Side-chain swaps in an antibody Fv against a thioredoxin-like protein

The target is a bacterial thioredoxin-like fold domain-containing protein.

Target sequence: MKIQVAGPGCPRCKETHKNVINACAELNLAADVEYITDIAKITQLGILATPAVIVDGKVVLSGRMPTVEELKRLLQK

Starting Fv, numbered sequentially along each chain: VH: QVQLVQSGAEVKKPGASVKVSCKAFGYTYTDQYMHWVRQAPGQGLEWVGWIAMSTGITNYAQKFQGRVTMTRDTSISTAYMELSRLRSDDTAVYYCARQLISDPYMDIWGQGTMVTVSS VL: DIQMTQSPSSVSASVGDRVTIACRASESVVDPLNWYQQRPGKAPQLLIYAADFLESGVPSRFSGSGSGTDFTLTINSLQPEDFATYYCQQILVGPVTFGGGTKLEIK

Predicted structure:
Amino acid sequence: MKIQVAGPGCPRCKETHKNVINACAELNLAADVEYITDIAKITQLGILATPAVIVDGKVVLSGRMPTVEELKRLLQK
Amino acid sequence: QVQLVQSGAEVKKPGASVKVSCKAFGYTYTDQYMHWVRQAPGQGLEWVGWIAMSTGITNYAQKFQGRVTMTRDTSISTAYMELSRLRSDDTAVYYCARQLISDPYMDIWGQGTMVTVSS
Amino acid sequence: DIQMTQSPSSVSASVGDRVTIACRASESVVDPLNWYQQRPGKAPQLLIYAADFLESGVPSRFSGSGSGTDFTLTINSLQPEDFATYYCQQILVGPVTFGGGTKLEIK
């Protein structure tokens, strides 16, 4: 499973990245987590709002900071 | 307060091009997208594309690829949309709309620019 | 592409009525489902964002609900200024897409 967190490094974006890592750890999920901070790459990927969470190439959340519990629910699908 | 003011109405013949401007008044430091959305008479809203005001990177709806060009001039806080090879079904009101990149909605809209394409 | 389907396409109602407008997405839209109000001859205005948050200055008679693919806009006790066209919008993924609109007319 590949998970990408996109955001230009604002506090909400950094917290989202941390929460994804924590959600994966709590689920014992083997995931490759990448943090994308380059605004040019973010816009080239067509990401409409930050922070964004992308799972296996699909945007599952954007424009707000998810909690660890929300991410656990999203990742268990 | 942020306000978007668009250029005036345009009447064009088929095959011509039109360039609509959208000037921002007020001040913002946050990264933002400027969207362009059109509305044919009596019809709904149709997304044309966006431009990232900080980088100039664009994203266009597939329907408009090859006919639309979005640009900006940050020194005068102005975005532009140019649509080429006009045809009668391009007749519409064209809106610009701001989205702060942190907010997943279009919070400020321009007044609209009527573009009429007729022979 | 995520397609947005609104229903009904139009509704006639009286001042004081309660109206519910539905919006269905072709794929799950977690949060960025927005509602816009457009009065005749005017630009759209943001009404509700993230399915159920009212934009600043929007009267409390407006409410939004829903998640996943099914969303609703409810207007309690219609006022004369509420007769307009309403659009839902997803902005989770590009291309940005709007519902076809619901025109709310005075009966």

All structures and binding effects described here come from computation, not from measurement.

1. What happens when we swap P to E at position 104 of VH, in CDR-H3? Prediction: The candidate ranks worse, and the starting Fv remains the working design. Proline rests against G63 in a target loop, whereas the glutamate variant cannot be placed reliably. Losing a compact, rigid ring may be the cost, but there are no trustworthy new contacts to confirm that.

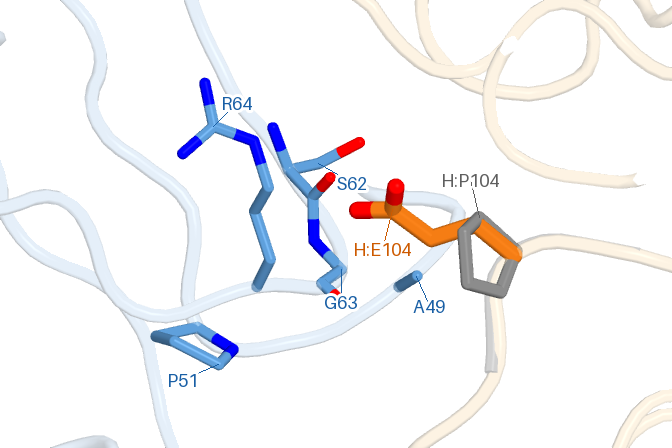
P to E at VH position 104, overlaid on the earlier design's pose, with the old side chain gray, the new one orange and target A49, S62, G63 and R64 blue. Throughout, dashed lines are the polar contacts of just the one model drawn; the text follows the consensus of the predictions, so the two can differ.

2. Does I to L at position 101 of VH, also in CDR-H3, make a difference? Prediction: Predicted affinity is higher, and L101 enters the working design. Both isomers lie against target T50 and form a backbone-to-backbone hydrogen bond with it, so the contacts do not explain the gain. Leucine branches farther from the main chain, which may ease that close pairing.

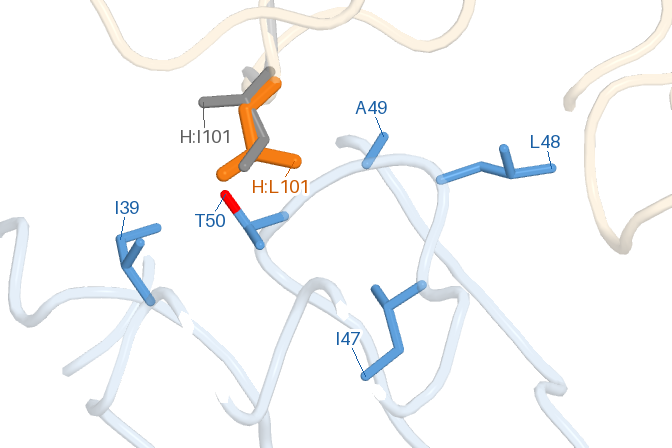
I to L at VH position 101, with target L48, A49 and T50.

3. What about L to D at position 101 of VH? Prediction: By the model, this candidate is far less likely to bind, so leucine stays. L101 offers packing and backbone pairing at target T50, while aspartate yields no dependable bound structure. Plausibly, a short charged group is costly to strip of water where a hydrocarbon sits comfortably.

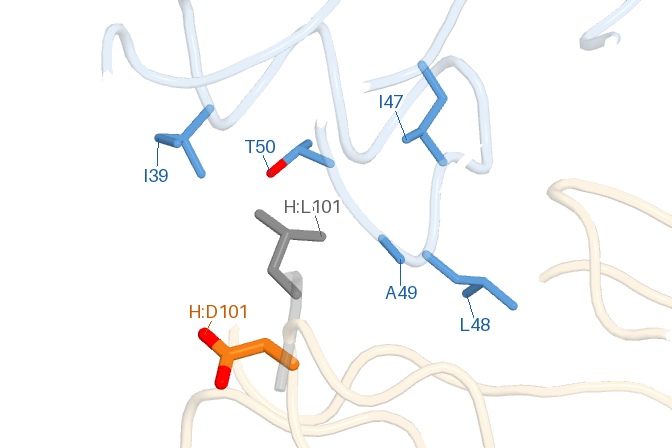
L to D at VH position 101, beside target L48, A49 and T50.

4. How does G to N at position 94 of VL, in CDR-L3, fare? Prediction: It ranks far better and is carried forward. Glycine only grazes target L48; asparagine packs against it and hydrogen-bonds to the backbone of target G46. Elsewhere, VH T55 gains contact with target I39. The small amide seems to suit a loop that presents polar backbone beside a hydrophobic side chain.

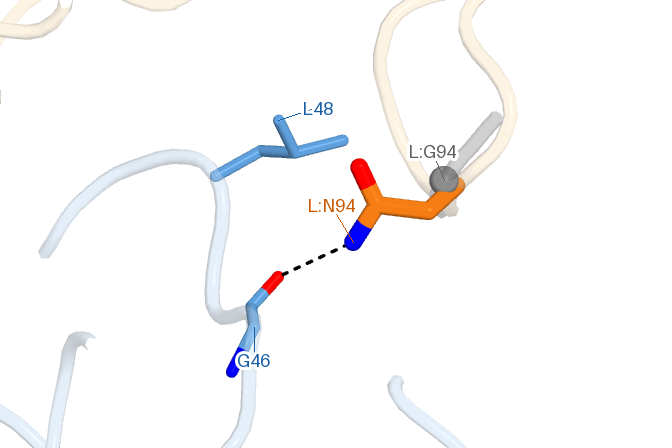
G to N at VL position 94, with target G46 and L48.

5. What does an extra methyl group do, with S to T at position 102 of VH? Prediction: The ranking is essentially unchanged, and serine is kept. In CDR-H3, serine lies at the fringe of target R12, T50 and G63. Threonine hydrogen-bonds to R12 through its own backbone, an interaction that needs no particular side chain, which may be why the methyl adds little.

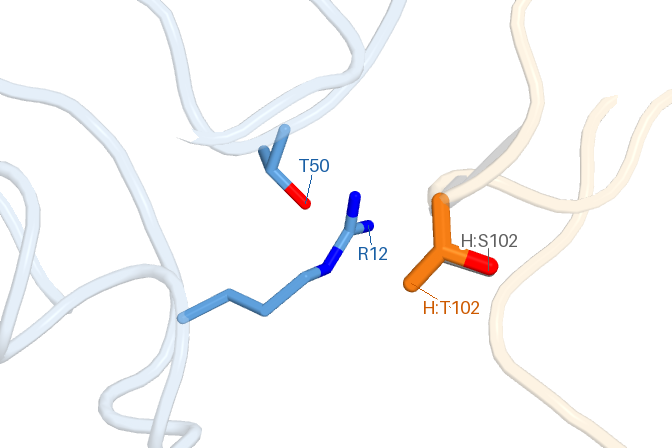
S to T at VH position 102, near target R12 and T50.

6. What follows from P to M at position 104 of VH? Prediction: The swap is computed to be unfavorable and is set aside. In the current working design, proline sits against target A49 and G63. Methionine keeps G63 but trades A49 for R64. That trade may be a poor one, or the loop may miss proline's stiffness.

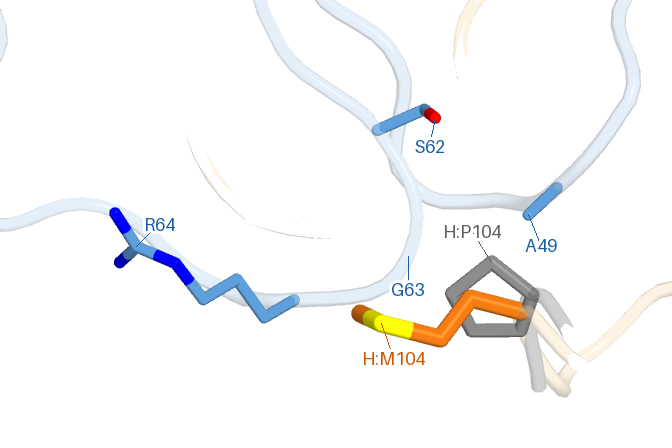
P to M at VH position 104, with target A49, G63 and R64.

7. How does CDR-L3 respond to L to S at position 92 of VL? Prediction: Predicted affinity is much lower, and the working design retains L92. Leucine covers V59 and L61 on a target strand, while serine merely brushes target L48, V59 and S62. This hydrophobic patch appears to need more nonpolar bulk than serine can supply.

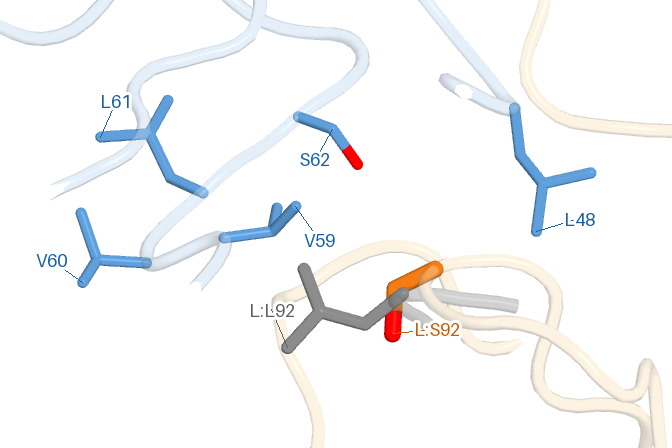
L to S at VL position 92, facing target L48, V59, L61 and S62.

8. Turning to CDR-H2, what comes of T to R at position 55 of VH? Prediction: The swap is predicted to impair binding, so threonine remains. T55 fits against I39 and A40 of a target helix and hydrogen-bonds to its T43. Arginine keeps only the A40 contact. Its polar group probably lies too far out to replace threonine's hydroxyl.

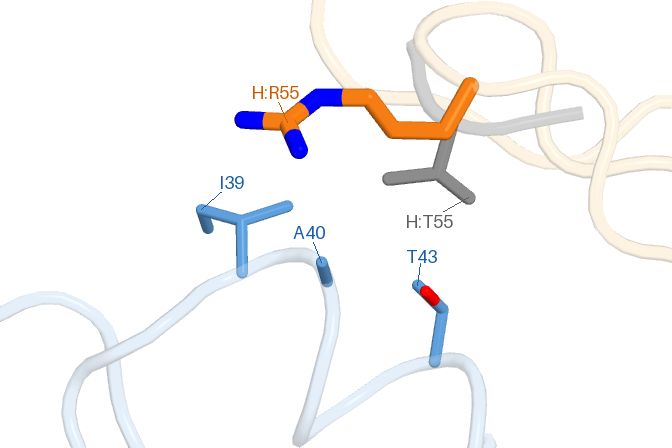
T to R at VH position 55, with target I39, A40 and T43.

9. What is the effect of Y to F at position 33 of VH, in CDR-H1? Prediction: Phenylalanine ranks worse and is not adopted. The ring still meets target T43 and L48, but tyrosine's packing against target I47 and its hydrogen bond to that residue's backbone are gone. Since only the hydroxyl differs, that bond is a likely source of tyrosine's advantage.

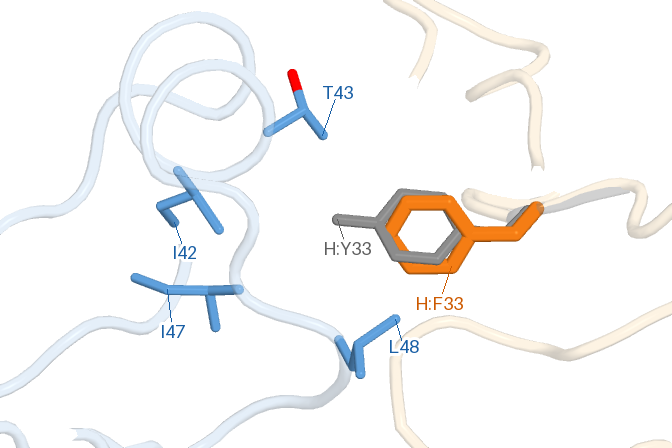
Y to F at VH position 33, beside target T43, I47 and L48.

10. And P to H at position 104 of VH? Prediction: The model makes this candidate less likely to bind, and proline stays. Its packing against target A49 and G63 gives way to glancing contact with these residues and S62. VL V30 picks up target L74, while VH T55 loses target I39. Taken with glutamate and methionine, histidine suggests that this site prefers proline's shape or backbone restraint.

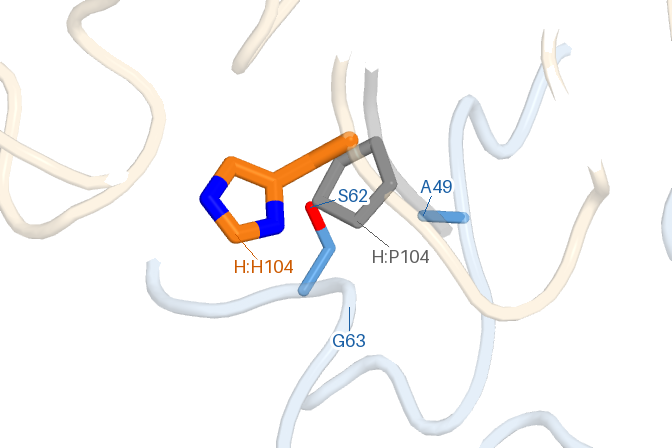
P to H at VH position 104, with target A49, S62 and G63.

11. Where does I to L at position 57 of VH, in CDR-H2, leave us? Prediction: Predicted affinity is lower, so I57 is retained. Either residue leans on T43 and Q44 of the target helix, leaving the difference unexplained by contacts. Notice that the same swap is computed to be favorable at VH position 101: the choice of isomer depends on the site.

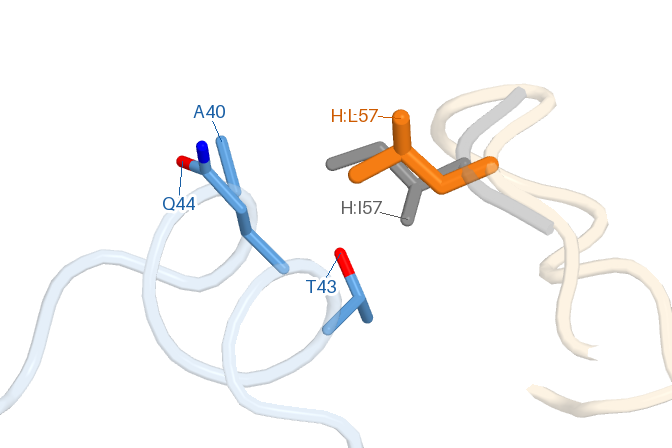
I to L at VH position 57, near target A40, T43 and Q44.

12. What should we expect from N to R at position 94 of VL? Prediction: This swap is computed to be strongly unfavorable, and asparagine is kept. Arginine touches target G46 but gives up both the hydrogen bond to its backbone and the packing against target L48. VH W50 gains target T43, and VH T55 loses target A40. A long, charged side chain apparently cannot reproduce the amide's close fit.

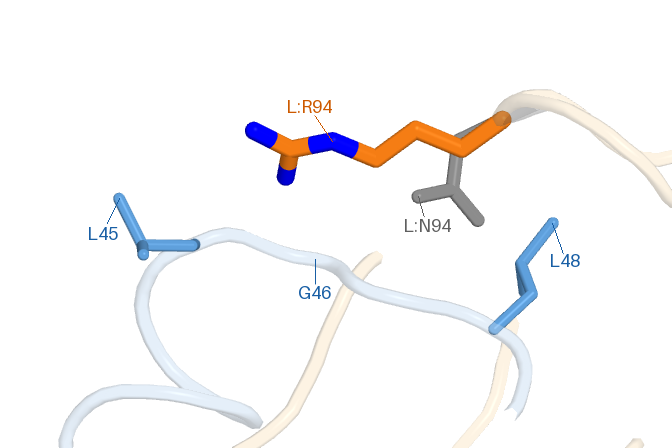
N to R at VL position 94, with target L45, G46 and L48.

13. How about N to W at position 94 of VL? Prediction: The candidate ranks far worse, leaving N94 in place. Tryptophan lies against target G46 and L48 without the backbone hydrogen bond. Meanwhile, VH W50 loses G46, and VH T55 loses its contact with target I39 and its bond to T43. The bulky ring seems to unsettle the interface beyond its own site.

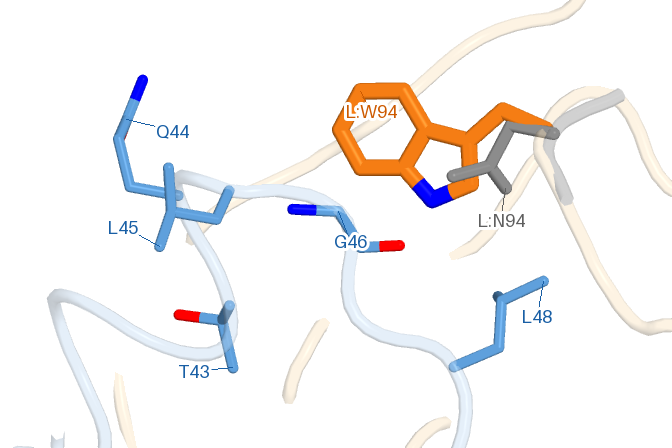
N to W at VL position 94, beside target T43, G46 and L48.

14. With VL N94 present, what does L to I at position 101 of VH do? Prediction: Returning to isoleucine is predicted to impair binding, and leucine stays. Packing and backbone pairing with target T50 persist, although VH T55 slips away from target I39. This agrees with candidate 2 and hints that branching here affects how the neighboring loop sits.

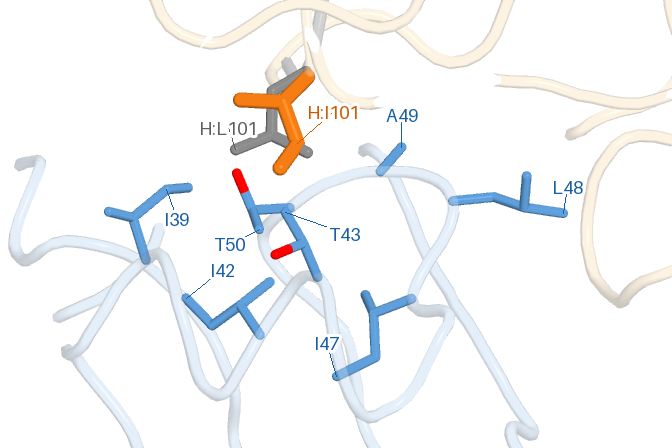
L to I at VH position 101, with target I39, L48 and T50.

15. In CDR-L1, what results from P to N at position 32 of VL? Prediction: The swap is predicted to improve binding, and N32 joins the working design. Proline scarcely reaches target S62, whereas asparagine hydrogen-bonds to both its backbone and its side chain. The amide probably satisfies polar groups on this strand for which proline's ring offers no partner.

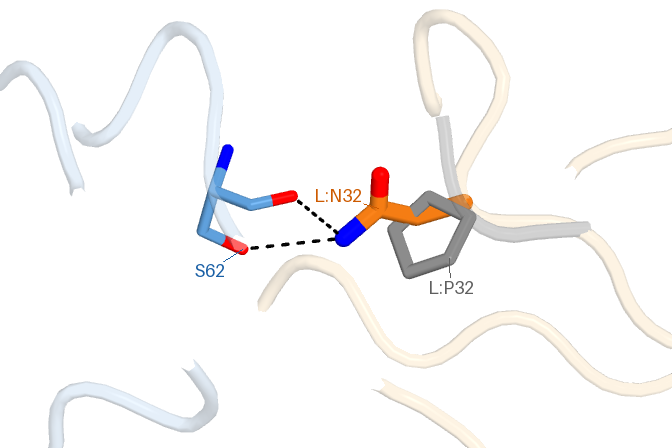
P to N at VL position 32, with target S62.

16. Does V to I at position 93 of VL, in CDR-L3, change anything? Prediction: Predicted affinity is about the same, and valine remains. Valine skims target L48, and isoleucine adds only a similarly faint touch on target V59. Although it lies between the sensitive VL positions 92 and 94, this side chain seems peripheral.

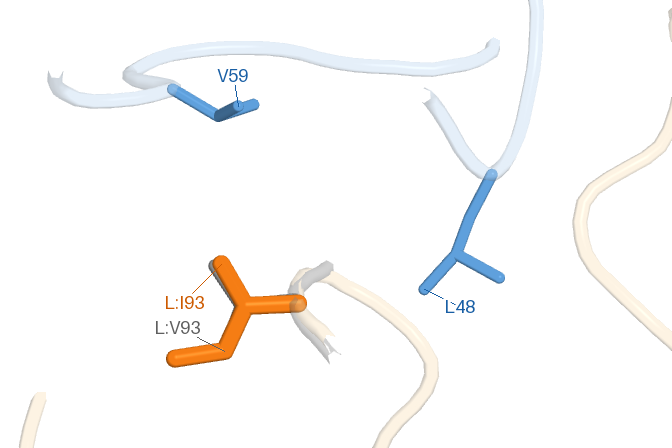
V to I at VL position 93, near target L48 and V59.

17. What happens with Q to Y at position 99 of VH, in CDR-H3? Prediction: The candidate ranks about level with the working design, which keeps Q99. Tyrosine preserves glutamine's hydrogen bond to the backbone of target L48 and also packs against that residue, as VH L101 now does. However, VH Y33 loses L48, VH D31 loses target I39, and VH I57 loses target A40. The gains and losses may simply cancel.

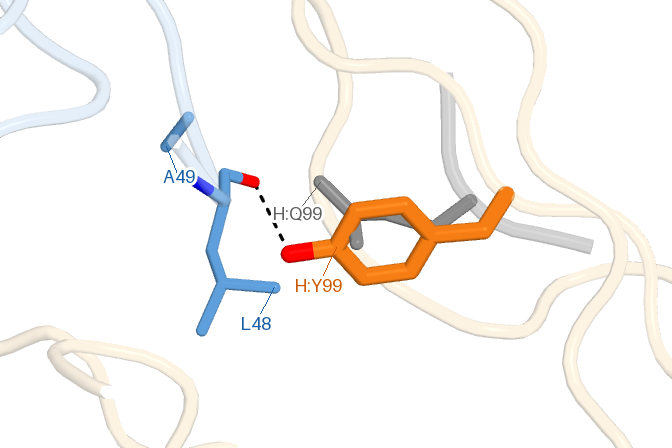
Q to Y at VH position 99, with target L48 and A49.

18. How does D to S at position 31 of VL, in CDR-L1, turn out? Prediction: The swap is computed to be roughly neutral and is not carried forward. Aspartate rests against target R64 and forms a salt bridge with it, while serine has no lasting target contact. Perhaps the charges gain little more from each other than they would from water.

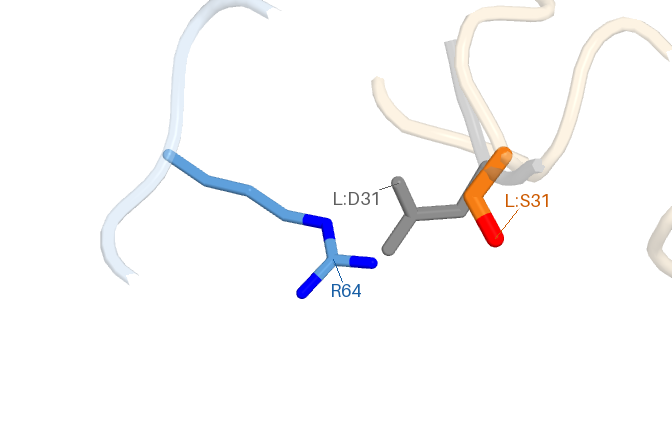
D to S at VL position 31, with target R64.

The best design overall is candidate 15, which ranks far better than the start and has a confidently predicted interface. It carries I to L at position 101 of VH, G to N at position 94 of VL, and P to N at position 32 of VL.

Final sequence: VH: QVQLVQSGAEVKKPGASVKVSCKAFGYTYTDQYMHWVRQAPGQGLEWVGWIAMSTGITNYAQKFQGRVTMTRDTSISTAYMELSRLRSDDTAVYYCARQLLSDPYMDIWGQGTMVTVSS VL: DIQMTQSPSSVSASVGDRVTIACRASESVVDNLNWYQQRPGKAPQLLIYAADFLESGVPSRFSGSGSGTDFTLTINSLQPEDFATYYCQQILVNPVTFGGGTKLEIK

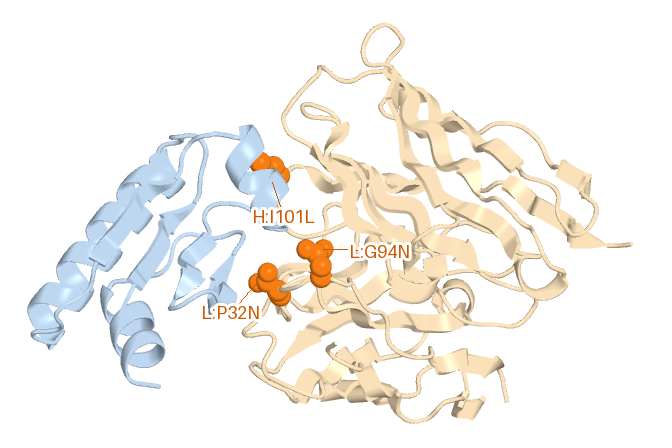
The whole final complex, with the target pale blue, the binder pale orange and the side chains that differ from the start as orange spheres.

So what does this target want from a binder? The predictions favor hydrogen bonds to the backbone of its G46 to T50 loop, supplied by VL N94 and by VH Y33, Q99 and the main chain of L101. That means a small amide at VL 94, a hydroxyl-bearing ring at VH 33, and leucine over isoleucine at VH 101. VH W50, VL I91 and VL V96 add nonpolar packing around target L48, though no swap tests them.

Around that loop, the predictions favor leucine at VL 92 against target V59 and L61, asparagine at VL 32 for target S62, and proline at VH 104 against target A49 and G63. Along the target helix, they prefer threonine at VH 55 and isoleucine at VH 57. VH 99, VH 102, VL 31 and VL 93 each tolerate the one alternative tried. The swaps most worth avoiding, with the largest predicted losses, put aspartate at VH 101, serine at VL 92, or a large residue such as arginine or tryptophan at VL 94.